# Designing a minibinder against a staphylococcal DinB family protein

The target is a DinB family protein from Staphylococcus, or possibly one domain of it. Its site is a largely helical surface with adjoining loops, mixing hydrophobic side chains, histidines and a few charged residues.

Target sequence: MNEQVYAWVKITRDIILNQCSQLTVDELNKEFNIGLKSIKHTLVHIAGCYHAWLGSFILRNTDTPLFSLQQINDLNFDDILSYFEQADTYVDQILNFSHHDLSEIVMKQVPWKQDDTYHENSAYQLFVHSVTHEFHHKGQIVSMLRLLGYEVESTDILNIR

Starting binder, 94 residues: SDYFDDLFGGYDDFDPEIREKLRQFDELMDNDATEEEFNAWVDSLNLSEEDKESLKEFFRFYLKHKHNSELLRLVLAEQLRSDLYDYLFYEKNQ

A model of the two together, with the target as the first chain:
């Protein structure tokens, strides 16, 4: 079931990414009073959630999972695609965990912050959070595309075969 | 700035009116609203008839499938929430 749901997540994401690939640099960077202000920042934020919670917190593949706001200014669309591809790799690793490792509560400091912030979460909880977080921000990207004047291809699960 | 503080957060950048409607949606879902209760609430929203019907149709689909798995239920609920946000935002910014 988890692999099937994540496959649907990727299919819906690809609909949005394919549409966003046709935007000009100005459209990709245009700021709105929603989400992370722009389509570009919102896309990076979506992938960043997987990098932060799965790649860094659970898997310890990096202590610097996130781009700064200034670094995002320098990213092009291919960089965003690569960031999502690596996020998918982290998800695949998490979904290959044993039931015990998937359910085990991890209690530690957030690696990408320089404070005493602690979290107590299992890999499964953070996987679920990252997926629902993506769906949330996908809706904001749809709104920004409509404000730019585009017809938006449906990303509803009802329309995925 | 804590750009990614909403990695657990909600809609901190939302318009207060939209935030209130999303809070109402969350309350309905947390209380296992019936189709009749949800549809009545949707009818109270300042949305087009097309958008209202889309929300009602998707909620019916949610009710049909919410018991299949907890992950699927959460994904469907979040898709519905995202559609609601999109429709409210678009209507307000016309």
């Amino acid at each position: 079931m988890n692999e099937q749901v994540y496959a649907w997540v990727k299919i819906t994401r690809d609909i949005i990414l394919n549409q966003c690939s046709q935007l000009t640099v100005d459209e990709l960077n245009k700021e709105f009073n929603i989400g992370l202000k722009s389509i570009k920042h919102t896309l990076v934020h979506i992938a960043g959630c997987y990098h932060a919670w799965l790649g860094s917190f659970i898997l310890r593949n990096t202590d610097t999972p996130l781009f700064s706001l200034q670094q995002i200014n320098d990213l092009n669309f291919d960089d965003i695609l690569s960031y999502f591809e690596q996020a998918d790799t982290y998800v695949d690793q998490i979904l290959n965990f044993s039931h015990h490792d998937l359910s085990e509560i991890v209690m530690k400091q957030v690696p990408w912050k320089q404070d005493d912030t602690y979290h107590e979460n299992s890999a499964y909880q953070l996987f679920v959070h990252s997926v629902t977080h993506e769906f949330h921000h996908k809706g904001q990207i749809v709104s920004m595309l409509r404000l730019l004047g585009y017809e938006v291809e449906s990303t509803d699960i009802l329309n995925i075969r | 700035s804590d750009y990614f503080d909403d990695l657990f957060g909600g809609y901190d950048d939302f318009d207060p009116e939209i935030r209130e409607k999303l809070r109402q949606f969350d309350e309905l879902m947390d209380n296992d609203a019936t189709e009749e209760e949800f549809n009545a609430w949707v009818d109270s929203l300042n949305l087009s008839e097309e958008d209202k019907e889309s929300l009602k149709e998707f909620f019916r689909f949610y009710l049909k499938h919410k018991h299949n798995s907890e992950l699927l239920r959460l994904v469907l609920a979040e898709q519905l929430r995202s559609d609601l946000y999109d429709y409210l935002f678009y209507e307000k910014n016309q």

Every structure and outcome here is a computed prediction, untested in the laboratory. Each trial mutates the parent, the best binder so far, and is compared with it.

## Along binder helix 5

Q: Binder L72 rests against target W8. What follows from L to F at position 72?

A: The calculation has no clear preference, so the parent stays. F72 touches target V5 as well as W8, suggesting that a ring fits but offers little over leucine.

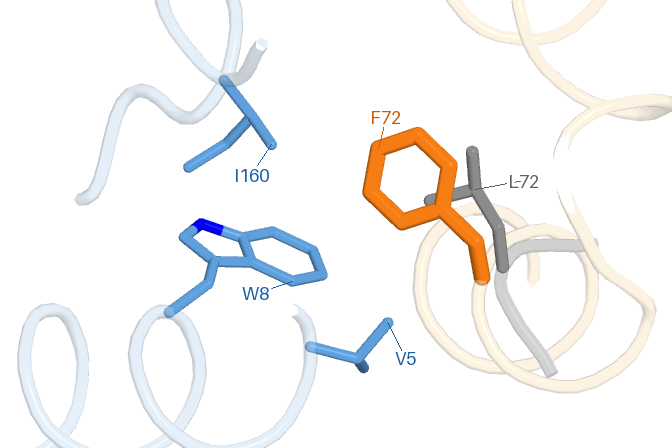
L to F at position 72, with the old side chain gray, the new one orange, and target V5, W8 and I160 blue. In every panel, a dashed line is a polar contact in that particular model; some don't hold up in repeat predictions, and the text doesn't count them.

Q: Binder F89 lies against target I34 and L147. What does F to S at position 89 do?

A: The modelled interface holds about level, and the parent is kept. Serine gives up both contacts and only grazes target S143, so that packing seems dispensable here.

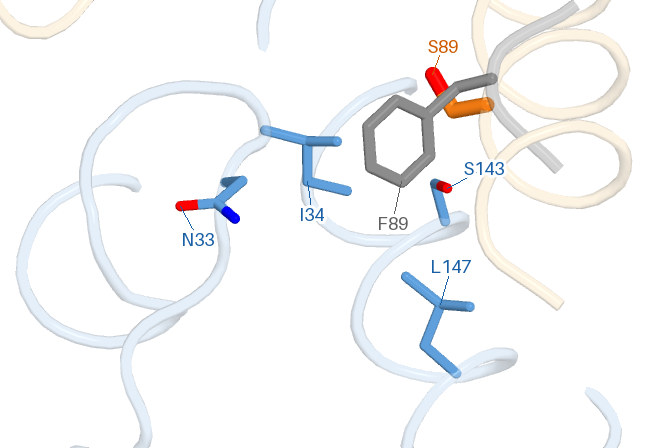
F to S at position 89, beside target I34, S143 and L147.

Q: Binder E78 contacts target T132, F135 and H136. How does E to A at position 78 fare?

A: It is strongly favored by the calculation and becomes the parent. A78 retains target T132 and F135. Elsewhere some packing is lost, while binder D6 gains contact with target H45 and hydrogen bonds to H133 and H137. Alanine probably avoids burying a long, charged side chain without a partner.

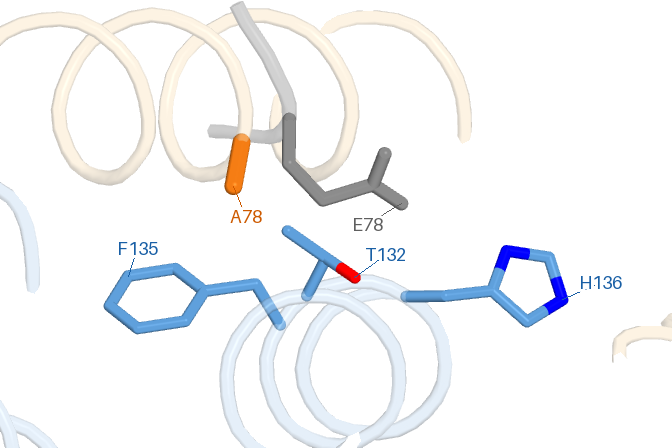
E to A at position 78, beside target T132, F135 and H136.

## The end of binder helix 4

Q: Binder N68 makes no lasting contact with the target. Does N to E at position 68 matter?

A: The calculation is indifferent, and the parent stands. E68 also finds no steady partner, which may be why. Binder E70 gains a hydrogen bond to target Y124, while binder D6 loses those to target H45 and H133.

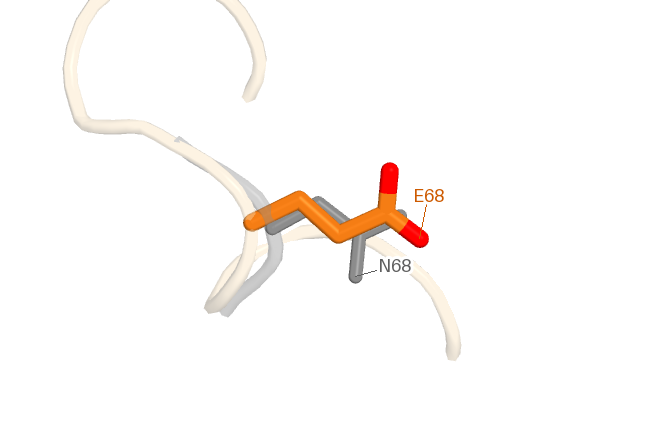
N to E at position 68, with no target residue near enough to show.

## Binder helix 5 and the surface opposite

Q: Binder Q79 touches target F135 and hydrogen bonds to K138, while binder Y85 covers target G139 and Q140. What comes of Q to D at position 79 with Y to F at position 85?

A: The modelled interface improves, and both mutations carry forward. D79 keeps target F135, forms a salt bridge with K138 and hydrogen bonds to the I157 backbone, despite the like charge of target D156 nearby. F85 adds target I34. Charge pairing, extra packing or both could be responsible.

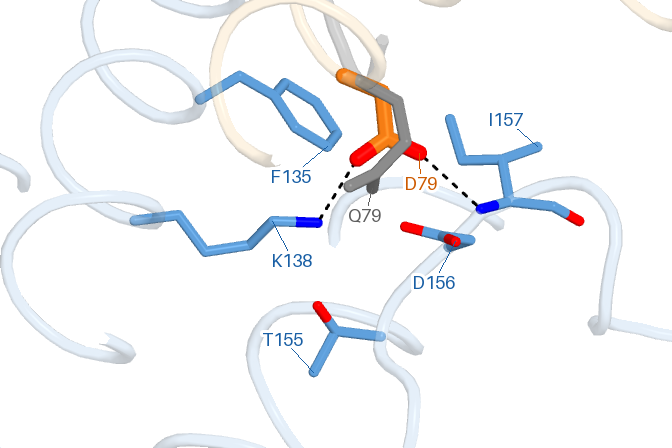
Q to D at position 79, beside target F135, K138, D156 and I157.

Q: Binder D86 touches target V142, hydrogen bonds to S143 and forms a salt bridge with R146. What happens with D to V at position 86?

A: The result is roughly a tie, so D86 stays. Valine trades the polar links for packing against target G139 and V142. Binder S82 gains hydrogen bonds to the target backbone at F135 and G139, which may compensate.

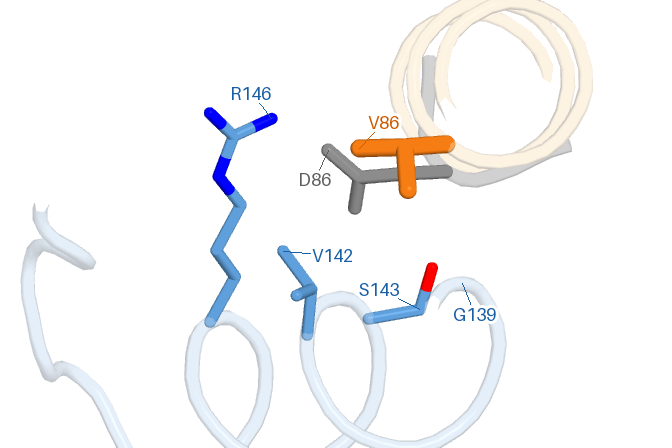
D to V at position 86, beside target G139, V142, S143 and R146.

Q: Binder L74 touches target V128, and binder D79 engages target F135, K138 and I157. How does L to R at position 74 with D to M at position 79 compare?

A: The pair is disfavored by the calculation and dropped. R74 still meets target V128 and M79 still meets target F135, but the salt bridge and backbone hydrogen bond disappear. That loss is a plausible cause, though arginine beside a hydrophobic residue could also cost something.

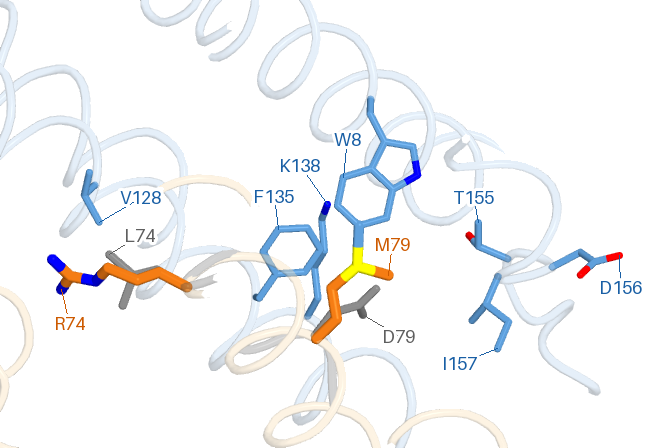
L to R at position 74 and D to M at position 79, with target V128, F135, K138 and I157.

Q: Binder V75 sits against target V5 and F135. What is the effect of V to L at position 75?

A: The modelled interface is about as good as before, and valine remains. Leucine additionally reaches target V9, V131 and I157. The contacts do not explain why this brings no benefit.

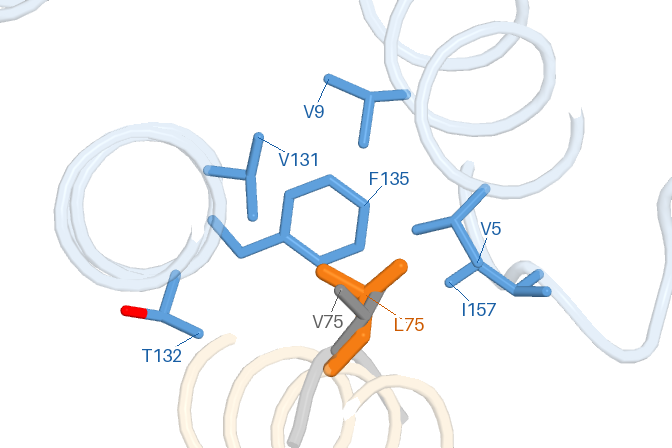
V to L at position 75, among target V5, V9, V131, F135 and I157.

Q: Binder S82 lightly brushes target F135, K138 and G139, while binder Y90 leans on target R146 and L147. What follows from S to W at position 82 with Y to K at position 90?

A: The modelled interface deteriorates sharply, and neither mutation is kept. W82 meets target G139, K90 has no stable contact, and the binder shifts, losing the hydrogen bond from its R81 to target H136. Crowding at 82, lost packing at 90 or both may be to blame.

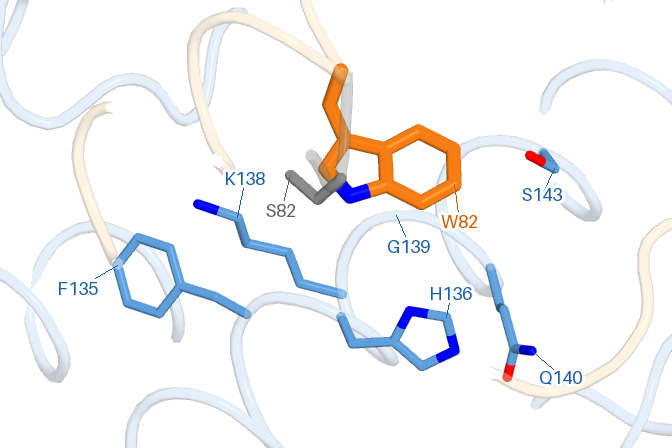
S to W at position 82, beside target F135, H136, K138 and G139.

Q: Binder D86 engages target V142, S143 and R146. How does D to T at position 86 fare?

A: The calculation rates it much like the parent, which stays. T86 touches target V142 and hydrogen bonds to the G139 backbone, and binder S82 gains the same backbone bonds as with valine. The salt bridge to target R146 appears replaceable.

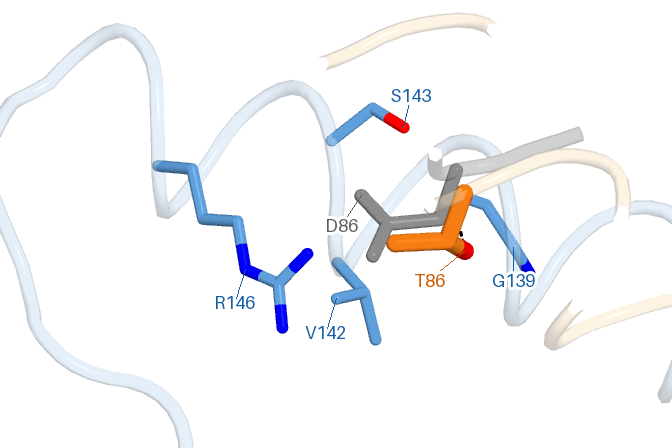
D to T at position 86, beside target G139, V142, S143 and R146.

Q: Binder L71 nestles against target N2, V5 and F127. What does L to M at position 71 do?

A: It makes no appreciable difference to the calculation, and leucine is retained. Methionine keeps target V5 and F127 and exchanges N2 for Y124 and V128. Either hydrophobic side chain seems to serve.

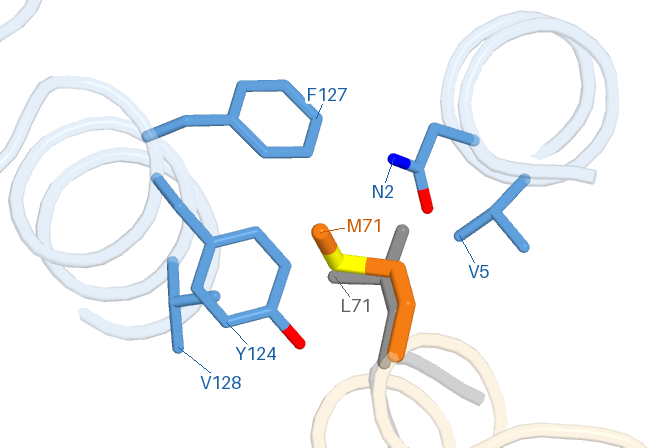
L to M at position 71, among target N2, V5, Y124, F127 and V128.

Q: Binder D79 pairs with target K138 and contacts F135 and I157, while binder Q94 just reaches target L147. What comes of D to N at position 79 with Q to F at position 94?

A: The combination is heavily disfavored by the calculation and discarded. N79 makes only glancing contacts, while F94 settles against target R146 and L147. Asparagine resembles aspartate in size but is neutral, so the missing charge is a likely factor, although the mutation at 94 may contribute.

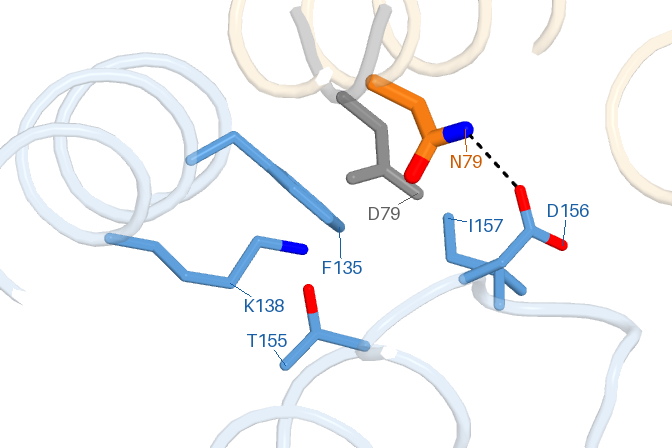
D to N at position 79, beside target F135, K138, D156 and I157.

Q: With binder D79 again contacting target F135, K138 and I157, what does D to H at position 79 do alone?

A: The modelled interface deteriorates greatly, so aspartate stays. H79 touches target F135 and hydrogen bonds to T155, but loses the links to K138 and I157. Binder F58 also loses its packing against target D156 and L158. This trial isolates position 79 and suggests that a short acidic side chain suits it.

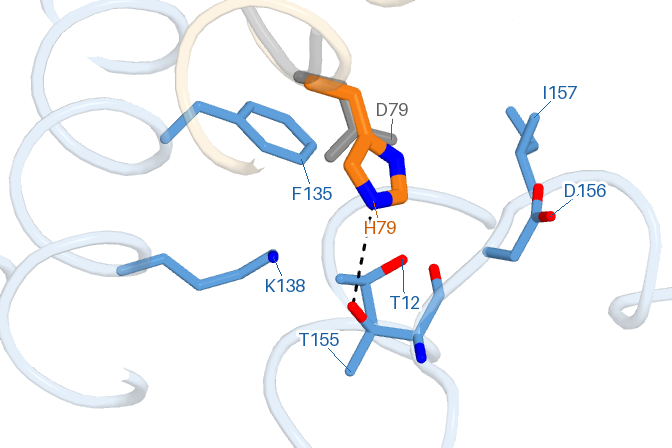
D to H at position 79, beside target F135, K138, T155 and I157.

Q: Binder S82 skims target F135, K138 and G139. What happens with S to W at position 82 by itself?

A: It is strongly disfavored by the calculation, and serine stays. W82 lies on target G139, while binder A78, R81 and F85 lose contacts with target T132, H136 and G139, respectively. The large ring probably wedges the helices apart. It is enough to cause a large setback, leaving the separate effect of the earlier K90 unknown.

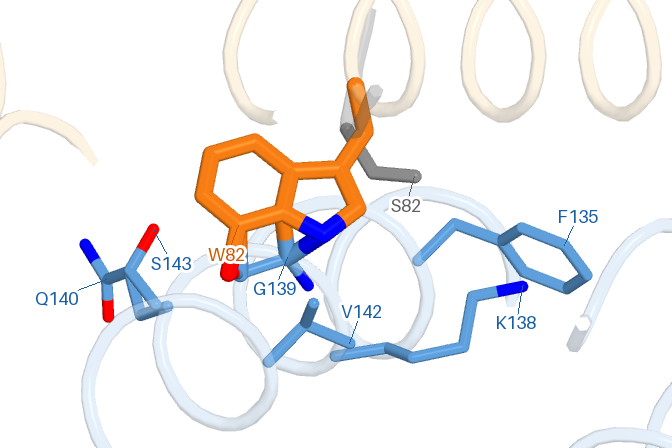
S to W at position 82, beside target F135, G139, Q140 and V142.

## Binder helix 4 beside target L158

Q: Binder F58 rests on target D156 and L158. How does F to Y at position 58 compare?

A: The modelled interface improves, and the mutation is adopted. Y58 keeps both partners, and binder E57 gains contact with target L158. A hydroxyl may suit this partly polar spot, but it makes no evident hydrogen bond to the target, so the reason is uncertain.

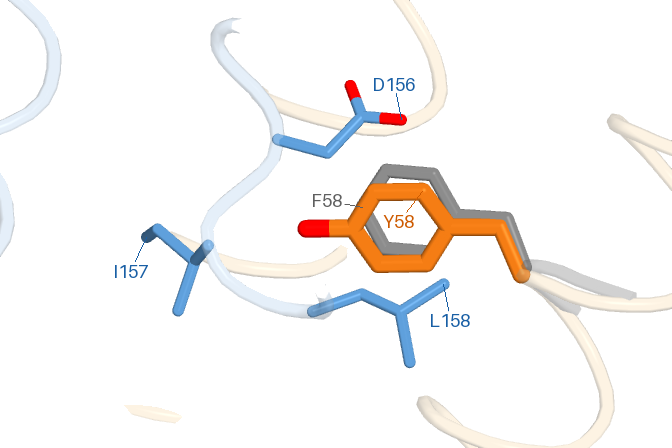
F to Y at position 58, beside target D156, I157 and L158.

## The whole interface

The best design carries Y58, A78, D79 and F85. The calculation favors it over the start by a wide margin and predicts its interface with confidence.

Final binder: SDYFDDLFGGYDDFDPEIREKLRQFDELMDNDATEEEFNAWVDSLNLSEEDKESLKEYFRFYLKHKHNSELLRLVLAADLRSDLFDYLFYEKNQ

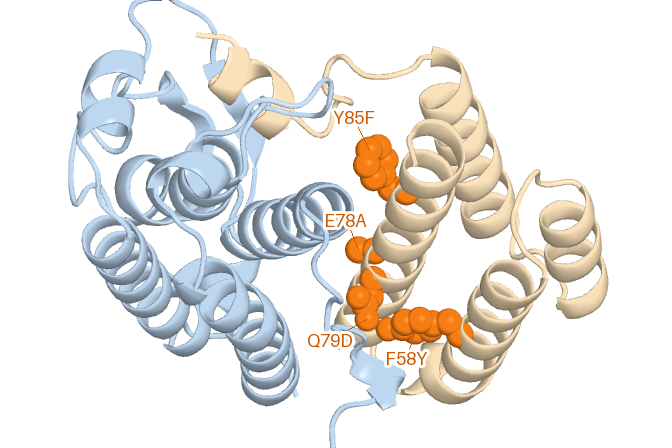
The final complex, with the target pale blue, the binder pale orange and side chains that differ from the start as orange spheres.

The predictions favor an interface built around binder helix 5. It wants a small side chain at 78, against target T132 and F135, and aspartate at 79, reaching target K138 and the I157 backbone. Hydrophobic residues at 71, 72 and 75 cover the patch around target V5, with no clear gain from the alternatives tried. Phenylalanine fits at 85, though its own contribution is untested, and positions 86 and 89 tolerate change.

On binder helix 4, tyrosine is preferred to phenylalanine at 58. On binder helix 1, Y3, F4, L7 and F8 supply packing and D6 bonds to target histidines, but no trial varies them.

The predictions argue against glutamate at 78, against trading the aspartate at 79 for a neutral residue, and against tryptophan's bulk at 82, where serine fits opposite target G139.